User: The target is the bacterial UPF0301 protein LuPra_04630.

Target sequence: MRAQRESSSLAPTLLLSMPQMLDENFERTVVLLCDHSAEGAFGLILNRPTTTAAAEAVAFDPPIEVHQGPLLWTGGPVEPQRGWILLGQPVDEDAQTQIAPDLYISTSIELLRKVIQETPVRTRVLTGYAGWGPGQLDQELAASAWLTVDVDPVLIFDTPADEMWDQALRRLGTGPGSLQVGQGVH

Starting binder: MLRADARVARRFPAPDGWEVVEVVYRDGREVYRSLYWVFPGRPRDDDEVLRDVEAALAVAERFLERLAGR

A model of the two together, with the target as the first chain:
Amino acid sequence: MRAQRESSSLAPTLLLSMPQMLDENFERTVVLLCDHSAEGAFGLILNRPTTTAAAEAVAFDPPIEVHQGPLLWTGGPVEPQRGWILLGQPVDEDAQTQIAPDLYISTSIELLRKVIQETPVRTRVLTGYAGWGPGQLDQELAASAWLTVDVDPVLIFDTPADEMWDQALRRLGTGPGSLQVGQGVH
Amino acid sequence: MLRADARVARRFPAPDGWEVVEVVYRDGREVYRSLYWVFPGRPRDDDEVLRDVEAALAVAERFLERLAGR
């Protein structure tokens, strides 16, 4: 008897861009894959911080004023006006969804206002996302464009952006000593 | 749906054969832009790019619906 349901989904996982497929300007990207199915895939880039304060880029009514607050991170090039909140602990159970152990996501505007004014540890505010059409991510994995690594909140939240790709790669090296390429996920 | 009025506005070459495609949408009176990264390969016409973009947008919308269902 075959179990078949979710057998095609890789989400949630981390995708690491392969260096030989990208040049230096776009290399070393780490993506949190949030959804993966026959219809396509959705993810958030984790290691692209900006210098823009979230309070300055988001138009609230009424306006908020904060001394500093969090910087925005670019989650990807698609719908750059769409905001996301990643959390490493529960903050408001009615406004967030757990997607992995110690990893929560929200799109609540009220939670966004709250976390910008009083930012909990392990909070990331992102705009935009990465998207894939039907079969596209699967084709890229078969072409070895990505490696997969288990979700790790320490890696996501406690690792400098410019070290994240290298440290994610080391997670693969802690196994039986083999390097995992994306096409091996069966 | 309001985003059905989408078009490819510009294409930019990127290193190593990648292409960046700018897609412009109309959502009511608001106009906004998204960038789409295309892997190296055969040239893709605007209709192929728009179908992939629409599919990716639909996945994002379904994900948002699941978040609301929690």

Model: All structures and binding outcomes here are a computer model's predictions about the interface, not measurements.

User: Round 1 is V59W. The binder's V59, on its helix, sits against target D35, E39, G40 and A41. What does tryptophan do there?

Model: Predicted affinity falls. The model cannot place this variant with confidence, so its contacts are unknown. Tryptophan may be too bulky for a spot so close to the target backbone. The starting binder remains the working design.

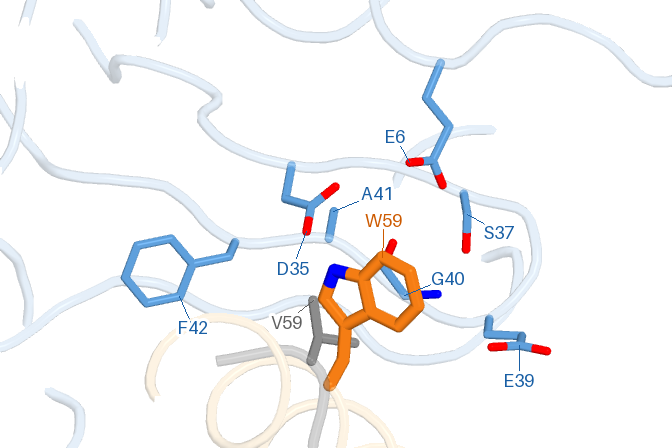
V59W near target D35, E39, G40 and A41, with the old side chain gray, the new one orange and target residues blue. Here and below, any dashes link polar atoms that lie close in one sampled model; some don't hold up in repeat predictions, and the text doesn't count them.

User: Round 2 is R3K, at a binder loop residue with no consistent target contact. How does it fare?

Model: Predicted binding is essentially unchanged, and R3 stays. The swap preserves the positive charge, but the modelled complex is too uncertain to interpret further.

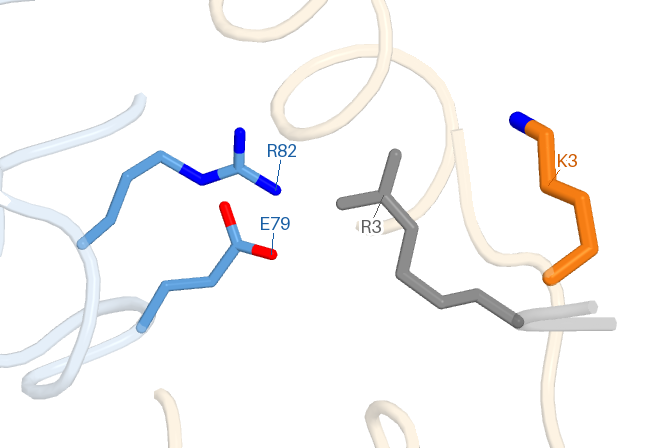
R3K, shown with target E79 and R82.

User: In round 3, the mutation is L57F, on the helix, where leucine touches target E79. What happens?

Model: Predicted affinity rises, and L57F enters the working design. The ring still meets target E79 and also reaches V78, probably burying more nonpolar surface. Elsewhere, binder D27 gains a hydrogen bond to target Q81, while binder R42 and D52 meet target Q139 and G133, respectively.

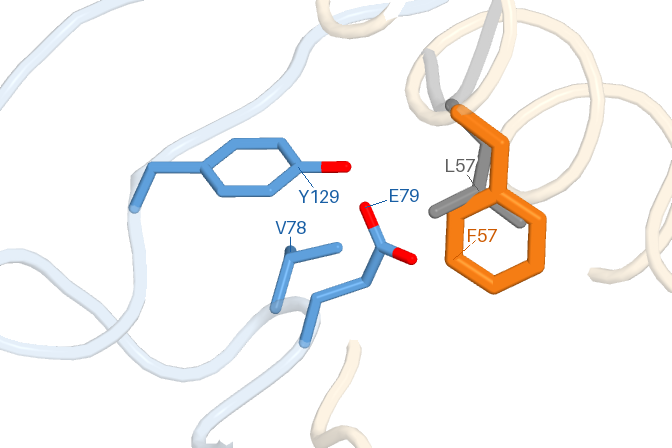
L57F beside target V78, E79 and Y129.

User: Round 4 is Y36F, on the binder's third strand. The tyrosine only grazes target Q136. Does its hydroxyl matter?

Model: Removing it is predicted to improve binding, so Y36F is kept. F36 rests against target V78, a nonpolar neighbour that plausibly suits a plain ring. Next door, binder W37 gains contact with target P77 and hydrogen bonds to D23 and Q136, the latter through its own backbone. Binder R42 and L64 lose touch with target Q139 and T107.

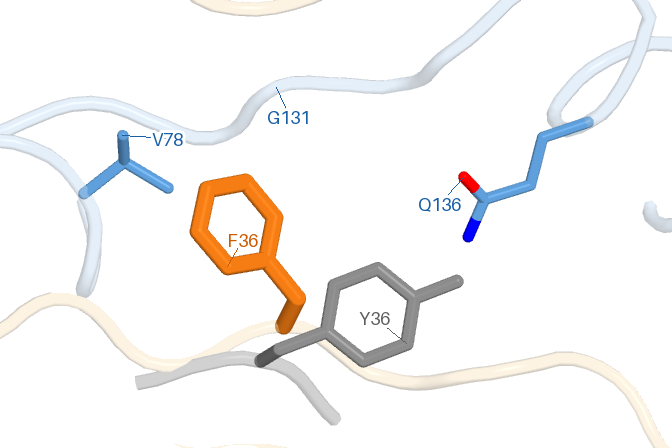
Y36F among target V78, G131 and Q136.

User: What about F36L/W37L in round 5? Binder F36 touches target V78, while binder W37 lies against target D23, N25, F26 and P77 and makes those hydrogen bonds.

Model: Predicted binding is reduced, and both aromatics stay. L36 has no stable contact, and L37 retains only target F26. Leucine probably cannot cover the surface that the rings do, though the loss cannot be assigned to either mutation alone.

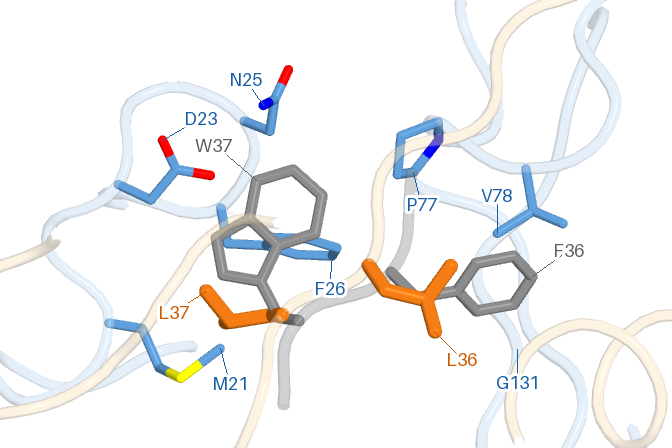
F36L/W37L with target D23, N25, F26, P77 and V78.

User: Round 6 is D16N, in a binder loop where aspartate brushes target Q20 and M21. What is the result?

Model: Predicted binding is improved, and D16N is carried forward. N16 forms a hydrogen bond to the backbone of target Q20. A likely reason is that its amide can donate a hydrogen bond, which a charged aspartate cannot. Binder L64 also regains target T107.

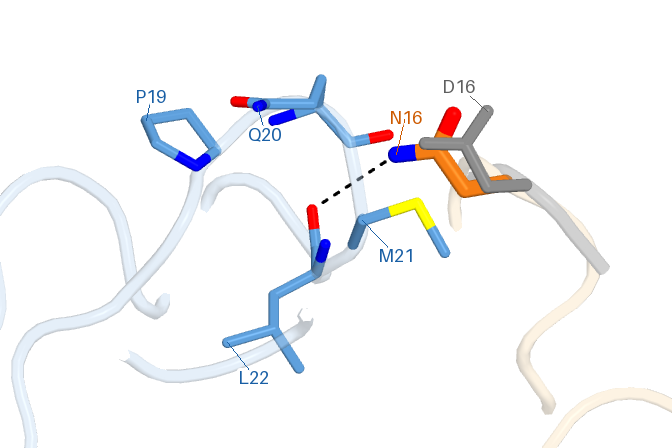
D16N next to target P19, Q20, M21 and L22.

User: Round 7 brings F39Y/A55K. The binder's loop residue F39 contacts target Q139, E140 and A143, and its helix residue A55 contacts target P134. How does the pair do?

Model: Predicted affinity falls sharply, so neither is adopted. Y39 keeps only target Q139, while K55 still touches target P134. Binder N16 and D27 lose their hydrogen bonds to the target. The added polarity and bulk may disturb a close fit, but either mutation could be responsible.

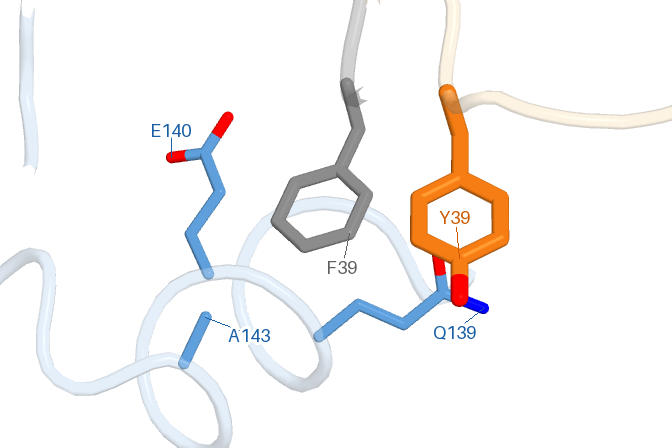
F39Y beside target Q139, E140 and A143.

User: Round 8 is R33K/L67I. Binder R33, on the third strand, skims target P77 and P80. On the helix, L67 touches target T97 and I105, and its backbone hydrogen-bonds to T97. What follows?

Model: Predicted affinity rises, and both join the working design. The new residues make the same contacts as the old, so nothing local explains the gain, and neither can be credited alone. Farther away, binder P15 meets target L22, and binder N16 and W18 gain hydrogen bonds to the backbone of target P19 and Q20, respectively. The binder may settle slightly differently, although its W37 loses the hydrogen bond to target D23.

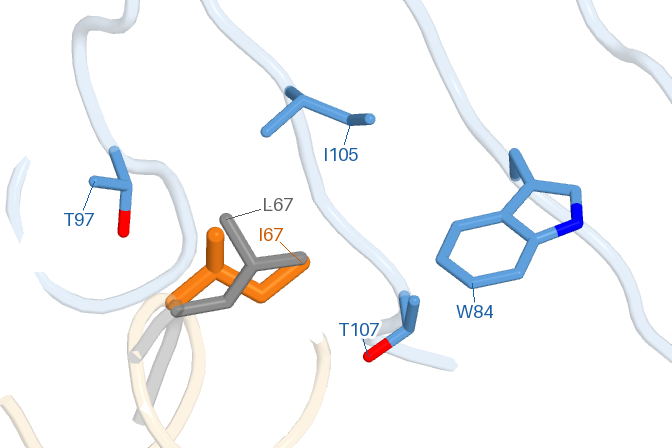
L67I among target W84, T97, I105 and T107.

User: In round 9 it is W18H, on the second strand. Besides bonding to the backbone of target Q20, the tryptophan lies against target M21 and E140. What does histidine do?

Model: It is predicted to impair binding severely, and W18 stays. H18 makes only glancing contact with target M21, and binder N16 loses its bond to target P19. The smaller ring seems unable to span the gap between target M21 and E140.

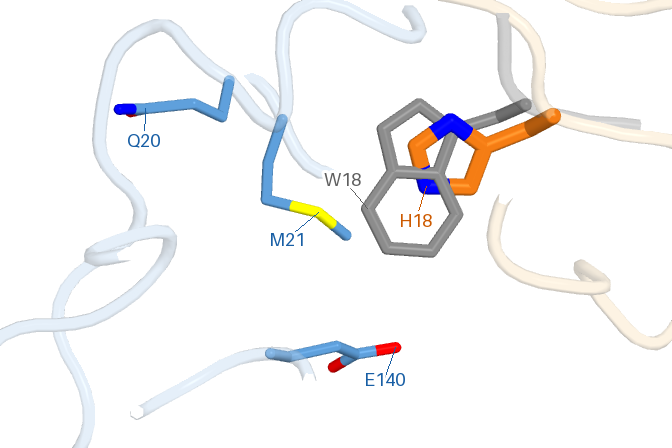
W18H with target Q20, M21 and E140.

User: Round 10 is A56I, where the helix meets target G131 and W132. How does a larger side chain fare?

Model: Predicted affinity holds about level, so the working design keeps A56. Isoleucine touches the same target residues, while contacts around binder W18 rearrange. There appears to be room for the extra bulk, but little to gain from it.

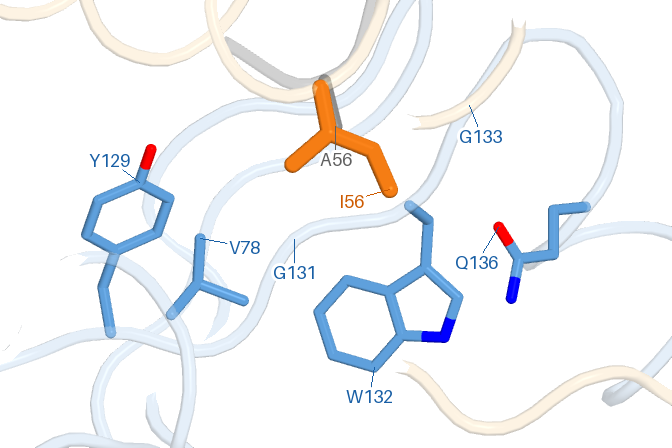
A56I near target Y129, G131, W132 and G133.

User: And Y32H in round 11? This third-strand tyrosine leans on target Q81.

Model: Predicted binding is about the same, and Y32 is retained. Histidine also touches target Q81, suggesting that either ring can supply this contact.

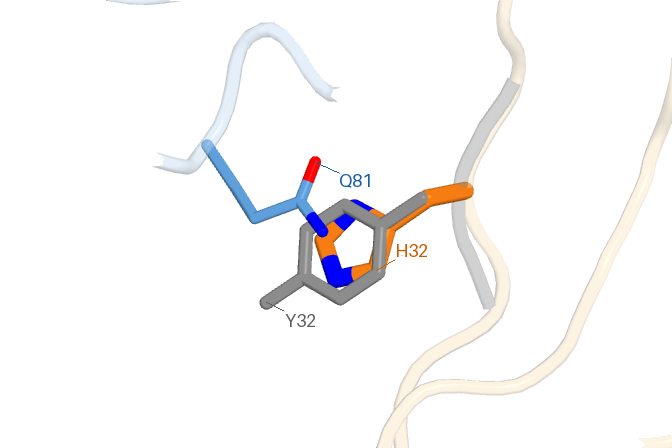
Y32H beside target Q81.

User: Round 12 combines W18Y/Y32H. Binder W18 engages target Q20, M21 and E140, and binder Y32 touches target Q81. What happens?

Model: Predicted binding is reduced, and the pair is dropped. H32 keeps its contact, but Y18 trades tryptophan's partners for target L22, and binder N16 loses its bond to target P19. Since Y32H alone is neutral, W18Y is the likely cause, perhaps because tyrosine cannot reproduce the indole's shape and hydrogen bond.

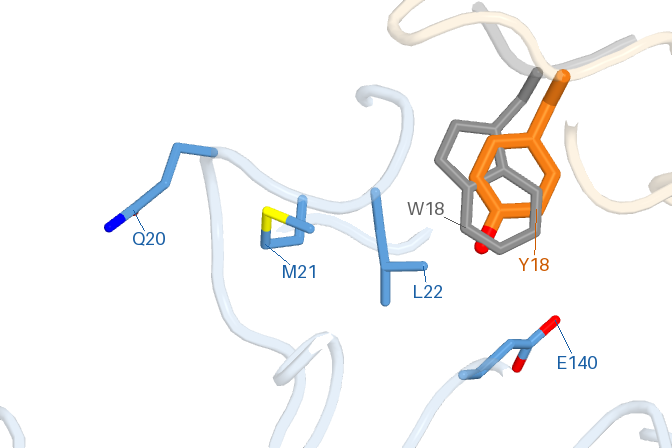
W18Y with target Q20, M21, L22 and E140.

User: Round 13 is F57L, restoring the starting residue where phenylalanine touches target V78 and E79. How does leucine do in this background?

Model: Predicted affinity falls, so F57 stays. Leucine reaches only target E79, and contacts along target P19 to E24 reshuffle. This agrees with round 3 and supports the idea that covering target V78 is useful.

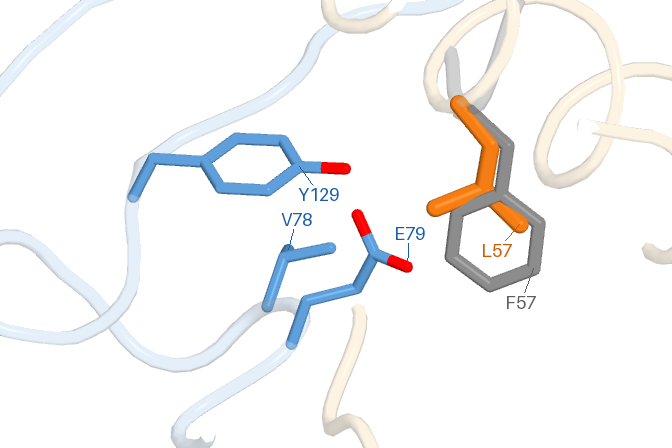
F57L near target V78, E79 and Y129.

User: Round 14 is W18Y/V59L. Binder W18 contacts target Q20, M21 and E140, while binder V59 sits against target E39, G40 and A41. What is the outcome?

Model: Predicted binding is greatly reduced, and neither is kept. Y18 touches and hydrogen-bonds to target E140 but leaves Q20 and M21. L59 loses target E39, and binder F39 loses target E140 and A143. The drop exceeds that of round 12, hinting that leucine adds a penalty of its own, though V59L is not tested alone.

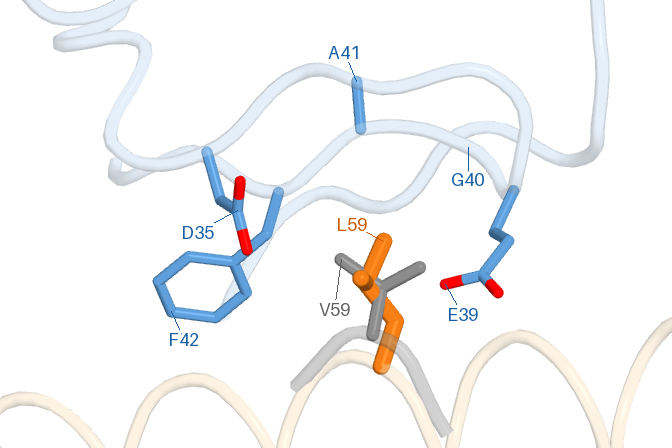
V59L beside target E39, G40 and A41.

User: What about S34N in round 15? This third-strand serine touches target V78 and hydrogen-bonds to the backbone of target E79.

Model: Predicted affinity falls steeply, so S34 remains. Asparagine still touches target V78 but loses the bond to E79. The backbone bond between binder L35 and target P77 also goes, as do the bonds from binder N16 and W18 to target P19 and Q20. The longer side chain probably pushes the strand away.

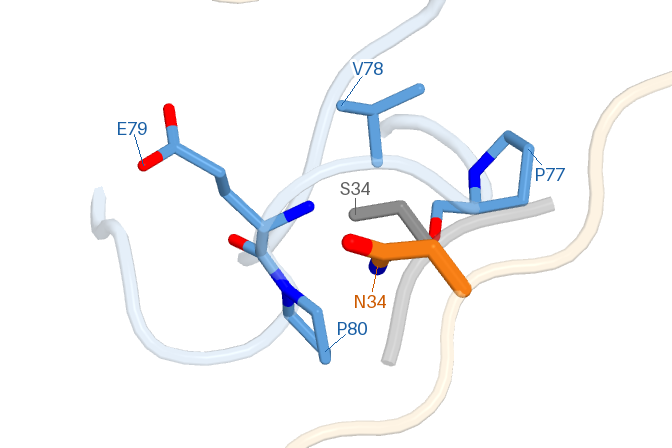
S34N against target P77, V78, E79 and P80.

User: Round 16 is R3P/L35P. Binder R3 has no lasting target contact, while L35 touches target P77 and pairs with it backbone to backbone. What do the prolines do?

Model: Together they are predicted to impair binding heavily, and both are discarded. Binder P3 makes no stable contact, and P35 touches target P77 without the hydrogen bond. Proline lacks a backbone NH and tends to distort strands, making L35P the likelier cause, although R3P may contribute.

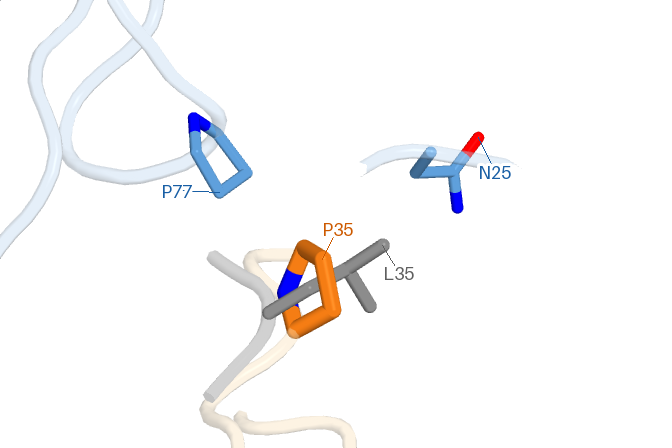
L35P with target N25 and P77.

User: Round 17 is S34L, replacing the serine that meets target V78 and bonds to the E79 backbone. How does a nonpolar residue fare?

Model: Predicted binding is much reduced, and serine stays. Leucine only grazes target P77 and V78, and its side chain cannot hydrogen-bond. Binder N16 and W18 again lose their bonds to target P19 and Q20. Taken with S34N, this suggests that the site needs serine's small size and well-placed hydroxyl.

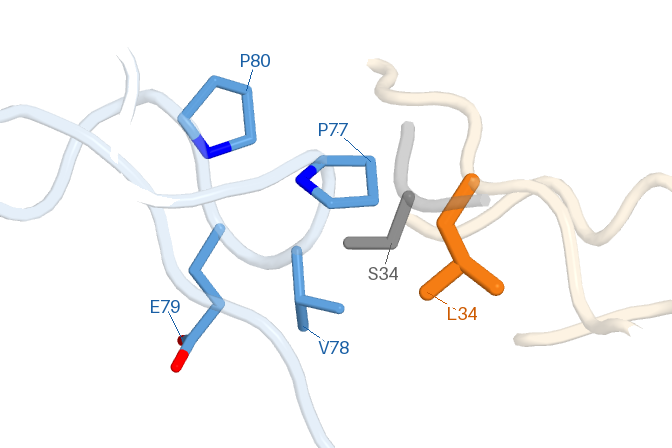
S34L near target P77, V78, E79 and P80.

User: Which design is best overall?

Model: It is the working design from round 8, carrying D16N/R33K/Y36F/L57F/L67I. Its predicted binding is far better than the starting binder's, and its interface is modelled with confidence.

Final binder: MLRADARVARRFPAPNGWEVVEVVYRDGREVYKSLFWVFPGRPRDDDEVLRDVEAAFAVAERFLERIAGR

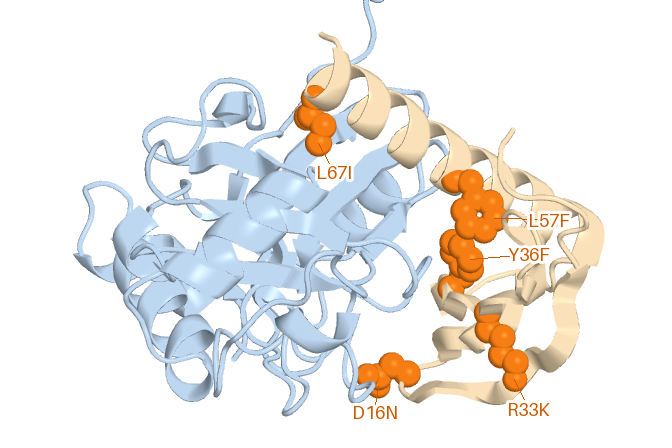
The final complex, with the target pale blue, the binder pale orange and side chains that differ from the start as orange spheres.

User: What does this target want from a binder?

Model: The predictions favor a binder strand lying close along target P77 to E79, with serine at position 34 and a backbone free to hydrogen-bond at 35. They favor phenylalanines at binder positions 36 and 57 to cover target V78, and the broad ring of binder W37 across target D23, N25, F26 and P77. At the target's P19 to M21 loop, they prefer the hydrogen-bond donors N16 and W18 on the binder.

The modelled interface also rests on binder F39 against target Q139, E140 and A143, and on nonpolar binder A60, F63, L64 and I67 over the patch around target F42, W84 and I105. Binder E61 and R62 form salt bridges with target R82 and E39. No round isolates these contributions.

Binder positions 32 and 56 tolerate the substitutions tried. The predictions argue against larger residues at 34 or 59, smaller rings at 18, and leucine at 57. They also disfavor F36L/W37L and F39Y/A55K as pairs, and probably proline at 35.